The target is an SCO5918 family protein from Streptomycetaceae.

Target sequence: MRCVIAGVAFDLTKDGVVAAMKGVKAEPATGVYVIVGRGHYPVKQVGEVVTGQDRRDFTATEVARAMTRLGFTVRDAAAEAAARELTPLEAASAMLGTPMSA

Starting antibody Fv: VH: QVQLVQSGAEVKKPGASVKVSCKASGYTFTDYDMHWVRQAPGQGLEWMGRIRPEDGYPKYAPRLQDRVTMTRDTSTSTVYMELSSLRSEDTAVYYCARLDNYYDDDTIDDFYWGQGTTVTVSS VL: DVVMTQSPLSLPVTLGQPASISCKSSQSPPHPNVIPIYNWFQQRPGQSPRRLIYKTSDRASGVPDRFSGSGSGTDFTLKISRVEAEDVGVYYCMQETQPPTTFGQGTRLEIK

Structure prediction before any mutation:
């Protein structure tokens, strides 16, 4: 699958990403992350490993789009935490006002 | 359709600055880098730099990095290139250009060029 | 930075005859996952550049089949099988294999 990351065209495959992440220890996933095998990797970590570029040269959005198109599950740890806060009393509070954006 | 519309011609004195604008339409502004390329009379194309509109992060040609600044305004889908300490050799046509998006194997976006902005630096 | 070197810089050609322009990149792509993207642009007098060839050999939309690109490694060629009067202009090669994007010096094609 062809994609552009940091203005450069790459040929990425699902199997290639899995192989590249083999043995890579996941950084803490506090924002957008991708599930590769058993690992939950921040998308910027995956982007750095599969492109060899400095993570400051690309965005989380670029990598998240590429990973989704390859068939990986991409999630947002912050959005998941916010949704969990709305189940008990916070769900009642949200009905009375505008929820904070995630 | 994709359009890149640049600001009008400028006449400047040596030592002044110039700021050229490029308004984009017909696509998602933050999805593509915007490049600036200039062409002196009778000369070839010279890449000046690019800006990533999502976060405003620029990369400049090393020869120009001390004098060029690129910025953007996402609310107006406009990029700007400012060149300071102008010299007569900065007389050129200045182009903005959008590069291809290669997300789909079956669709290749064309390069889109602005119409060019003539900057003349004379005493 | 990747230097793109064109040859020749001036190319007088008789109408109906073939033309060939060479371009050499100073470096190969820096990472195995990089797709090597090499382009050819045409700039007619008084106009913005337009793309003729991308990915070394693929013709852009609306480009006549008398234009062809080829190459491998760091050596690339643009060919025009039969030069027409409308082909007068300056031709540039360009690399997108690594930042910064760079152009060749240009080849001026003229009818002699």
């Amino acid at each position: 699958m062809r994609c552009v990351i940091a203005g450069v065209a790459f040929d990425l495959t699902k199997d290639g990403v899995v192989a590249a992440m083999k043995g890579v220890k996941a950084e803490p996933a506090t924002g957008v992350y991708v599930i590769v095998g058993r690992g939950h990797y921040p998308v910027k970590q995956v982007g750095e490993v599969v492109t060899g570029q400095d993570r400051r040269d690309f965005t989380a959005t670029e990598v998240a789009r590429a990973m989704t198109r390859l068939g990986f599950t991409v999630r947002d740890a912050a959005a998941e935490a916010a949704a969990r806060e709305l189940t008990p009393l916070e769900a009642a509070s949200a009905m009375l006002g505008t929820p904070m954006s995630a | 359709q994709v359009q890149l519309v640049q600001s009008g011609a400028e006449v400047k004195k040596p030592g002044a600055s110039v700021k050229v604008s490029c308004k984009a339409s017909g696509y998602t502004f933050t999805d593509y880098d915007m490049h600036w390329v200039r062409q002196a009379p009778g000369q070839g194309l010279e890449w000046m730099g690019r800006i990533r509109p999502e976060d405003g992060y620029p990369k400049y040609a090393p020869r120009l990095q001390d004098r060029v600044t690129m910025t953007r305004d996402t609310s107006t889908s406009t990029v700007y290139m400012e060149l300071s300490s102008l010299r007569s050799e900065d007389t050129a046509v200045y182009y903005c250009a959008r590069l291809d998006n290669y997300y789909d194997d079956d669709t290749i976006d064309d390069f889109y060029w602005g119409q060019g902005t003539t900057v003349t630096v004379s005493s | 930075d990747v230097v793109m070197t064109q040859s020749p810089l001036s190319l007088p050609v008789t109408l109906g005859q073939p033309a060939s322009i060479s371009c050499k990149s100073s470096q190969s792509p820096p990472h195995p996952n990089v797709i090597p993207i090499y382009n050819w642009f045409q700039q007619r007098p008084g106009q913005s550049p337009r793309r003729l060839i991308y990915k070394t050999s693929d013709r852009a939309s609306g480009v006549p089949d008398r234009f062809s690109g080829s190459g491998s490694g760091t050596d690339f060629t643009l060919k025009i099988s039969r030069v027409e009067a409308e082909d007068v202009g300056v031709y540039y090669c360009m690399q997108e294999t690594q930042p910064p994007t760079t152009f060749g010096q240009g080849t001026r094609l003229e009818i002699k």

Nothing here is measured in a lab: the structures are predicted, and each effect is judged by a computed score for the interface.

The first variant carries heavy-chain Y103I in CDR-H3 (numbering runs sequentially along each chain) and scores about level with the start. The tyrosine lies against target C3, R65 and R69 and hydrogen-bonds to both arginines, whereas isoleucine only grazes target R2 and R69. Those bonds appear dispensable, and the start remains the running best.

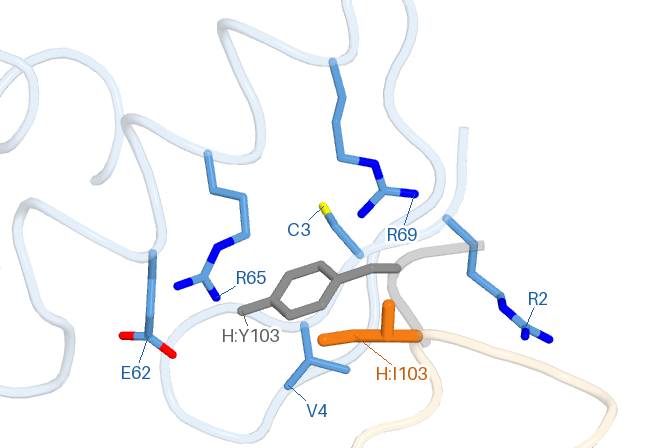
Heavy-chain Y103I, with the old side chain gray, the new one orange, and target residues including C3, R65 and R69 blue. These views use one predicted model apiece and draw its polar contacts as dashes; the discussion ignores those that don't recur across predictions.

Light-chain I37W with T97Y is predicted to be harmless. Tryptophan in CDR-L1 keeps the contact with target A9 and reaches R2, while tyrosine in CDR-L3 merely brushes target V8, as threonine does. The added bulk brings no clear benefit and is not kept.

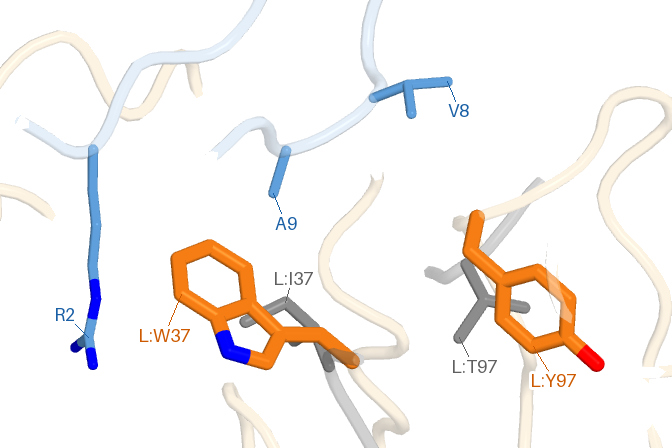
Light-chain I37W and T97Y beside target R2, V8 and A9.

On its own, light-chain I35W is inferior by the score. This CDR-L1 isoleucine rests on target R2, A9, F10 and D11, all in strands, and pairs its backbone with A9. With tryptophan the complex cannot be placed reliably, perhaps because the ring is too large for so close a fit.

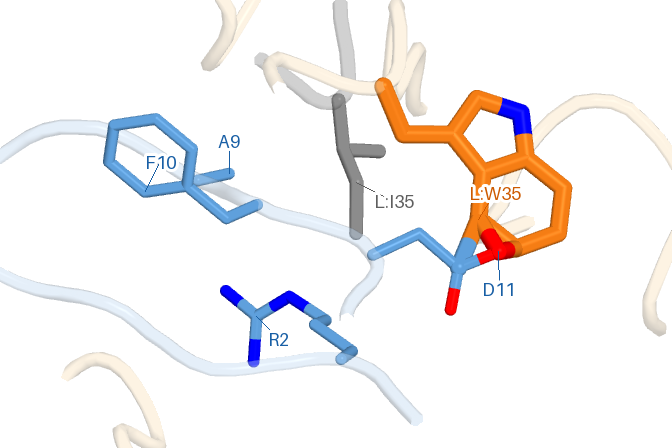
Light-chain I35W with target R2, A9, F10 and D11.

Swapping in heavy-chain R52S and I108L is predicted to be harmful. In CDR-H2, R52 hydrogen-bonds to the backbone of target D57 and leans on F58 and T59; heavy-chain I108 hardly reaches target R2. The variant's pose is uncertain. Losing the long arginine is the likelier cause, though neither swap is tested alone.

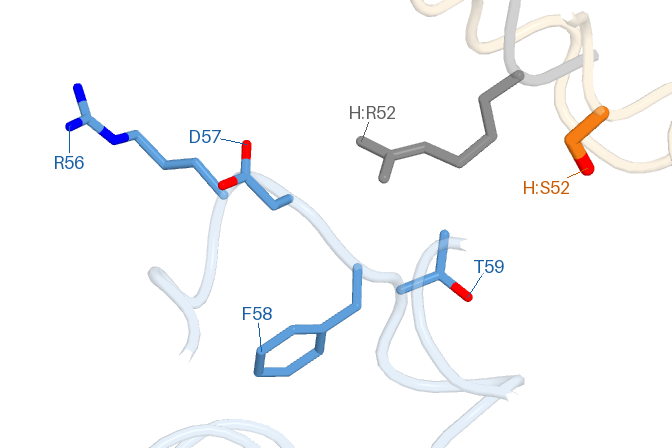
Heavy-chain R52S near target D57, F58 and T59.

Light-chain V34M, in CDR-L1, is superior by the score and becomes the running best. Both side chains cover target V8 and F10, but flexible methionine may settle better on this hydrophobic patch. Nearby, light-chain H31 gains a hydrogen bond to the backbone of target V50, and heavy-chain Y103 trades its bond to target R65 for contact with V4.

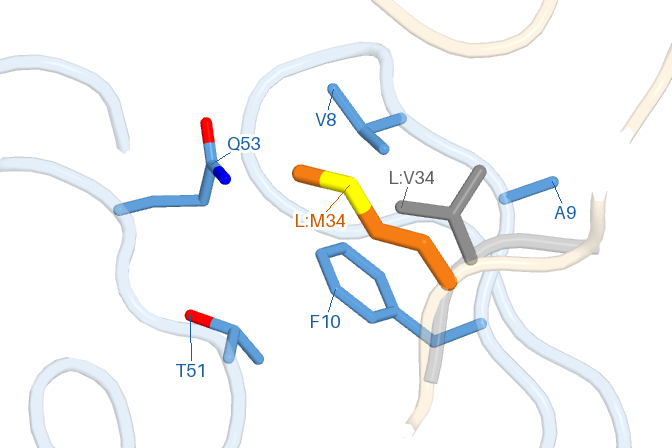
Light-chain V34M beside target V8 and F10.

At the same position, light-chain M34N leaves the score about unchanged. Asparagine holds target F10 but lets go of V8, while heavy-chain Y57 picks up a hydrogen bond to the backbone of target R56. Hydrophobicity therefore seems not to be essential here. Methionine stays.

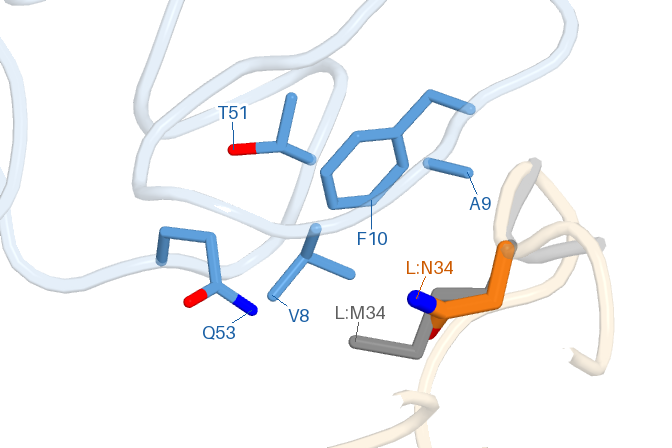
Light-chain M34N with target V8, F10 and Q53.

The variant with light-chain N33Y and I35Q is far inferior by the score. N33 normally pairs its backbone with target D11, touches L12 and hydrogen-bonds to the backbone of V50. Both of the CDR-L1 residues that pair with the target strand are thus replaced, which may be why no dependable pose emerges.

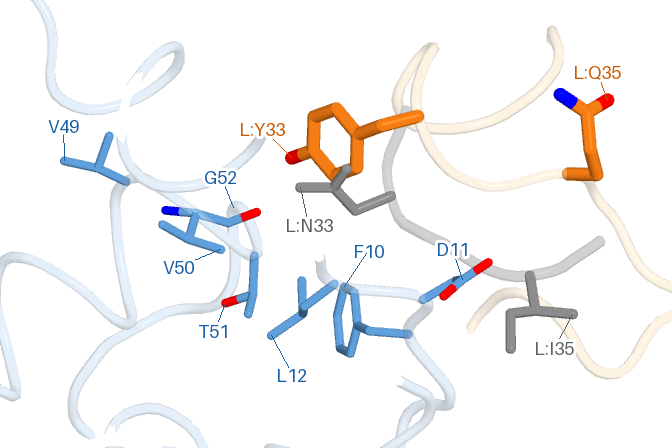
Light-chain N33Y and I35Q, laid onto the earlier design's pose, near target D11, L12 and V50.

Heavy-chain Y102Q plus light-chain H31Y is predicted to be neutral. Glutamine finds target V4, where the tyrosine it replaces has no stable contact in the running best. The new light-chain tyrosine lies on target G52, giving up histidine's hold on V50 and T51. Gains and losses may cancel, and neither swap is kept.

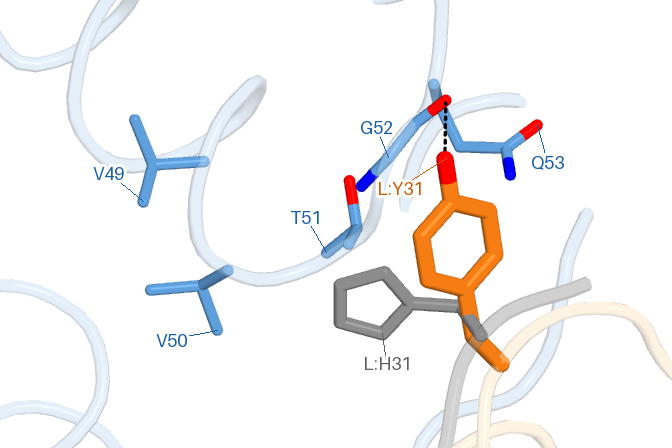
Light-chain H31Y beside target V50, T51 and G52.

Pairing heavy-chain Y103W with light-chain I35V is harmless by the score, and the running best stands. Tryptophan retains target C3 but loses V4 and A9. Valine reproduces isoleucine's contacts, including the backbone bond to target A9, suggesting that a slightly smaller branched hydrophobe serves equally well.

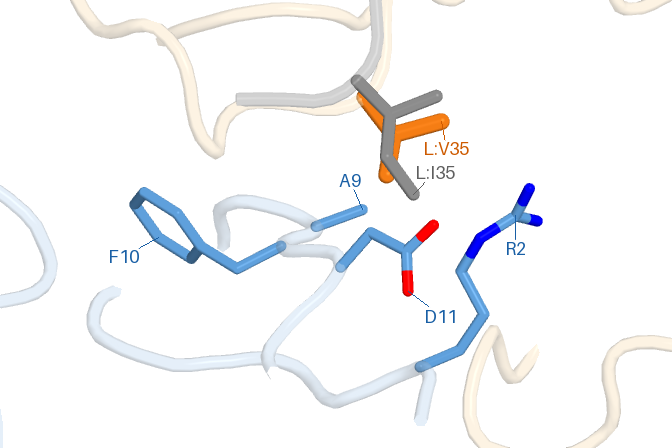
Light-chain I35V with target R2, A9, F10 and D11.

Together, light-chain P32I and M34G are predicted to be very harmful. Proline makes no lasting target contact, and glycine removes the side chain covering target V8 and F10. Both swaps could also loosen CDR-L1, but there is no trustworthy pose to check this against.

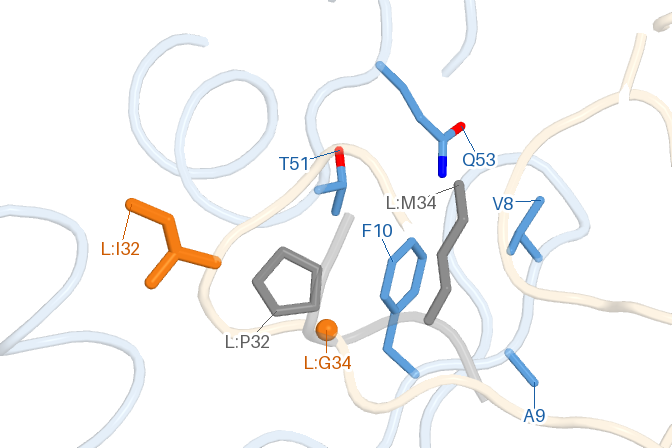
Light-chain M34G and P32I near target V8, F10 and T51.

Heavy-chain N101L with light-chain T101L is predicted to be helpful, and both enter the running best. The CDR-H3 leucine settles on target V4, G7 and V8, a nonpolar patch that asparagine does not steadily engage. Light-chain 101 has no regular target contact before or after. The new packing plausibly explains the gain, although an indirect effect of the light-chain swap cannot be excluded.

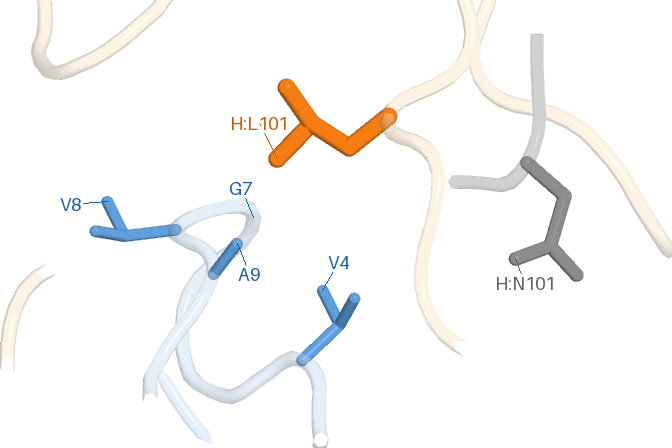
Heavy-chain N101L by target V4, G7 and V8, with the old binder laid onto the new pose.

With heavy-chain Y103L and light-chain H31D, the design is inferior by the score. Leucine loses the tyrosine's contact with target V4, and aspartate only skims target T51, where histidine packs. Light-chain N33 also loses its bond to target V50. Since other swaps at heavy-chain 103 are tolerated, suspicion falls on the short aspartate.

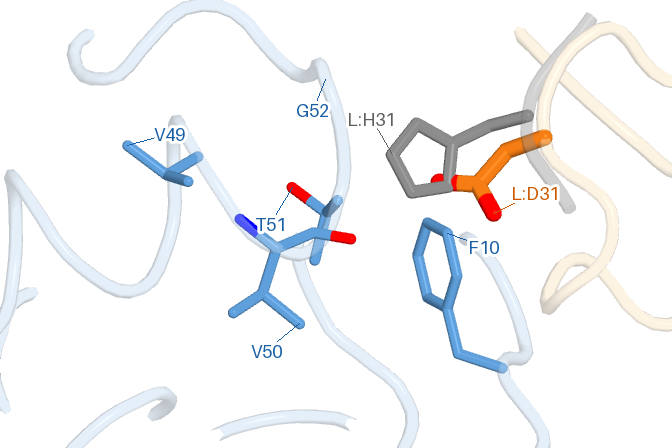
Light-chain H31D near target F10, V50 and T51.

Heavy-chain L101Y and Y102L together make little difference to the score and are not carried forward. Tyrosine at 101 keeps target V4 but not G7 or V8, and leucine at 102 finds no stable partner. Covering the whole patch seems unnecessary.

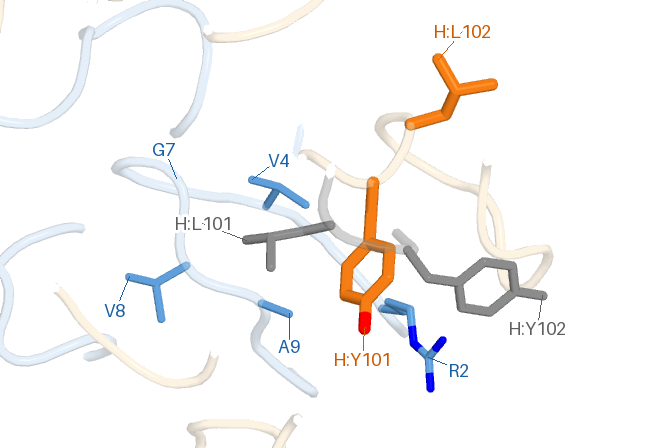
Heavy-chain L101Y and Y102L with target V4, G7 and V8.

Combining heavy-chain L101D with light-chain I35E is predicted to be strongly harmful. Carboxylates replace hydrophobic side chains that cover target V4, V8, A9 and F10, and the model finds no convincing pose. Burying charge there is probably costly, even with target R2 nearby.

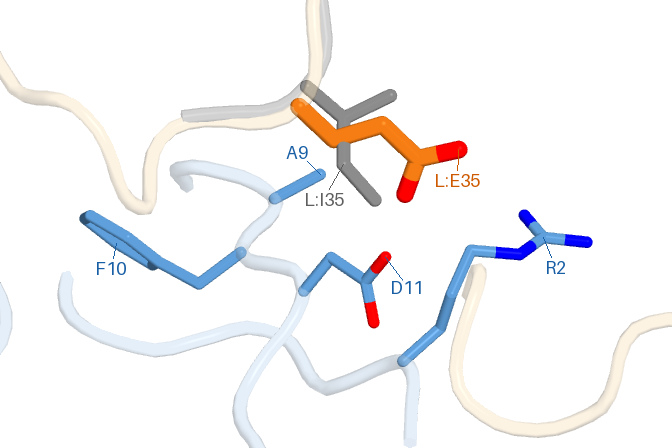
Light-chain I35E beside target R2, A9, F10 and D11.

Heavy-chain K59Y with light-chain M34I comes out far inferior by the score. The CDR-H2 lysine forms a salt bridge with target D57, which tyrosine scarcely reaches, and heavy-chain Y57 also comes off target R56. Isoleucine still covers target V8 and F10, so the lost charge pair is the more obvious suspect, though isoleucine's branching may contribute.

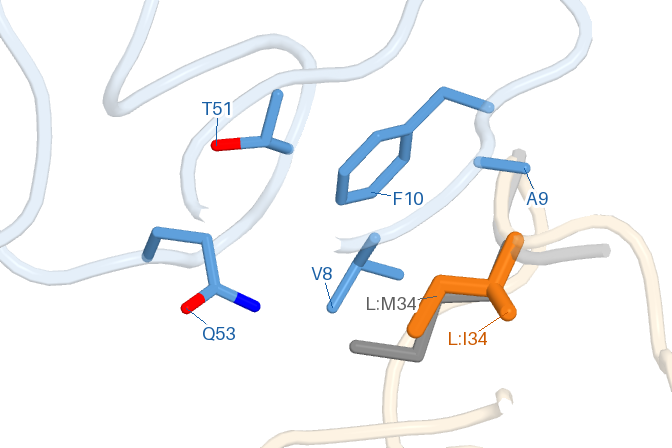
Light-chain M34I with target V8 and F10.

Light-chain I35W, now joined by I37V, is predicted to do substantial harm. Tryptophan keeps the backbone bond to target A9 and the packing on R2 and F10, but loses D11. Position 37 only brushes target A9 either way. These modest contact changes do not explain so large a drop, but its direction agrees with I35W alone.

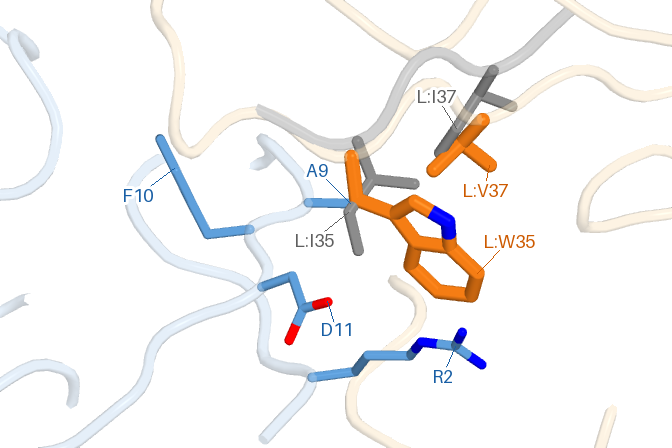
Light-chain I35W and I37V near target R2, A9, F10 and D11.

The light-chain swaps H31E and P99Q give a variant that is superior by the score and takes over as the running best. Glutamate spans target T51 and G52, perhaps helped by reach that aspartate lacks. In CDR-L3, glutamine rests on target G7, where proline only grazes V8. Heavy-chain R52 gains a salt bridge to target E62, and heavy-chain Y57 a hydrogen bond to the backbone of target D57. That salt bridge also appears in inferior variants, so it is unlikely to be the whole explanation, and neither swap can be credited alone.

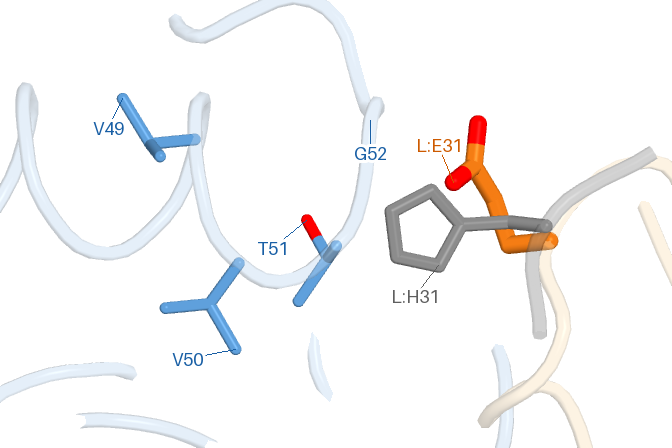
Light-chain H31E beside target V50, T51 and G52.

Heavy-chain R52N with D55W, both in CDR-H2, is markedly inferior by the score. Asparagine cannot replace the arginine's salt bridge to target E62, and tryptophan adds bulk where aspartate just reaches target T59. Either could account for the lack of a reliable pose.

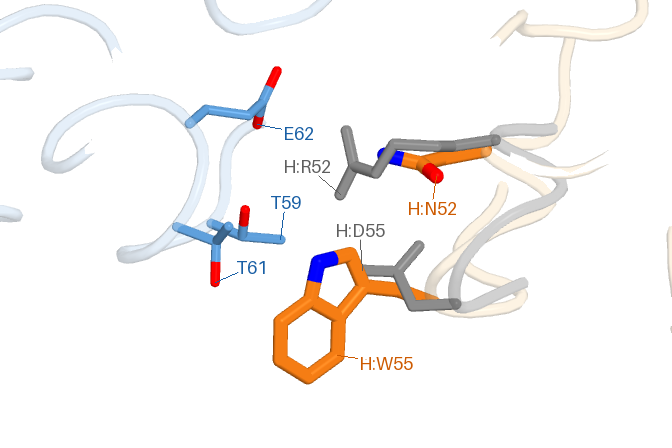
Heavy-chain R52N and D55W, laid onto the earlier design's pose, near target T59, T61 and E62.

The overall best design carries heavy-chain N101L and light-chain H31E, V34M, P99Q and T101L. It is far superior to the start by the score, and its interface is predicted with confidence.

Final design: VH: QVQLVQSGAEVKKPGASVKVSCKASGYTFTDYDMHWVRQAPGQGLEWMGRIRPEDGYPKYAPRLQDRVTMTRDTSTSTVYMELSSLRSEDTAVYYCARLDLYYDDDTIDDFYWGQGTTVTVSS VL: DVVMTQSPLSLPVTLGQPASISCKSSQSPPEPNMIPIYNWFQQRPGQSPRRLIYKTSDRASGVPDRFSGSGSGTDFTLKISRVEAEDVGVYYCMQETQQPLTFGQGTRLEIK

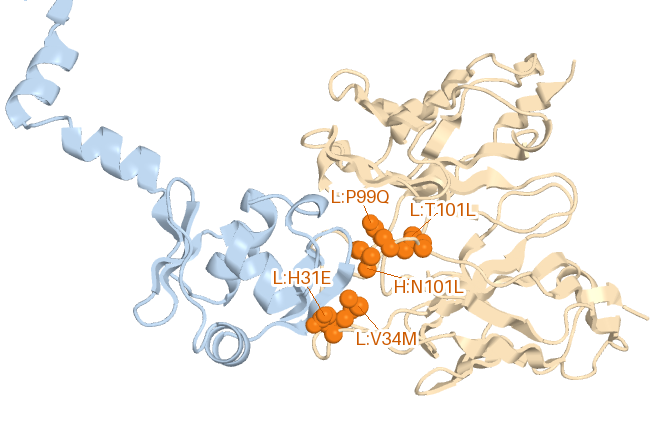
The whole final complex, with the target pale blue, the binder pale orange and side chains that differ from the start as orange spheres.

Against this target, the predictions favor a CDR-L1 that pairs its backbone with the strand at target A9 and D11. That means keeping light-chain N33, with a compact isoleucine or valine at 35. At light-chain 34, over target F10, methionine and asparagine fare best, possibly because neither branches next to the backbone. Light-chain E31 and Q99 are favored as a pair, reaching target T51, G52 and G7.

On the heavy chain, they favor positive side chains at 52 and 59, facing target E62 and D57, while heavy-chain R50 and Y57 hydrogen-bond to the target backbone around D57. Leucines at 101 in both chains are favored together, although neither is among the final model's main contacts, and heavy-chain 102 and 103 appear permissive. The clearest thing to avoid is tryptophan at light-chain 35. Paired swaps also argue, less directly, against polar or charged residues there, glycine or isoleucine at light-chain 34, aspartate at light-chain 31 or heavy-chain 101, and removing either of those CDR-H2 charges.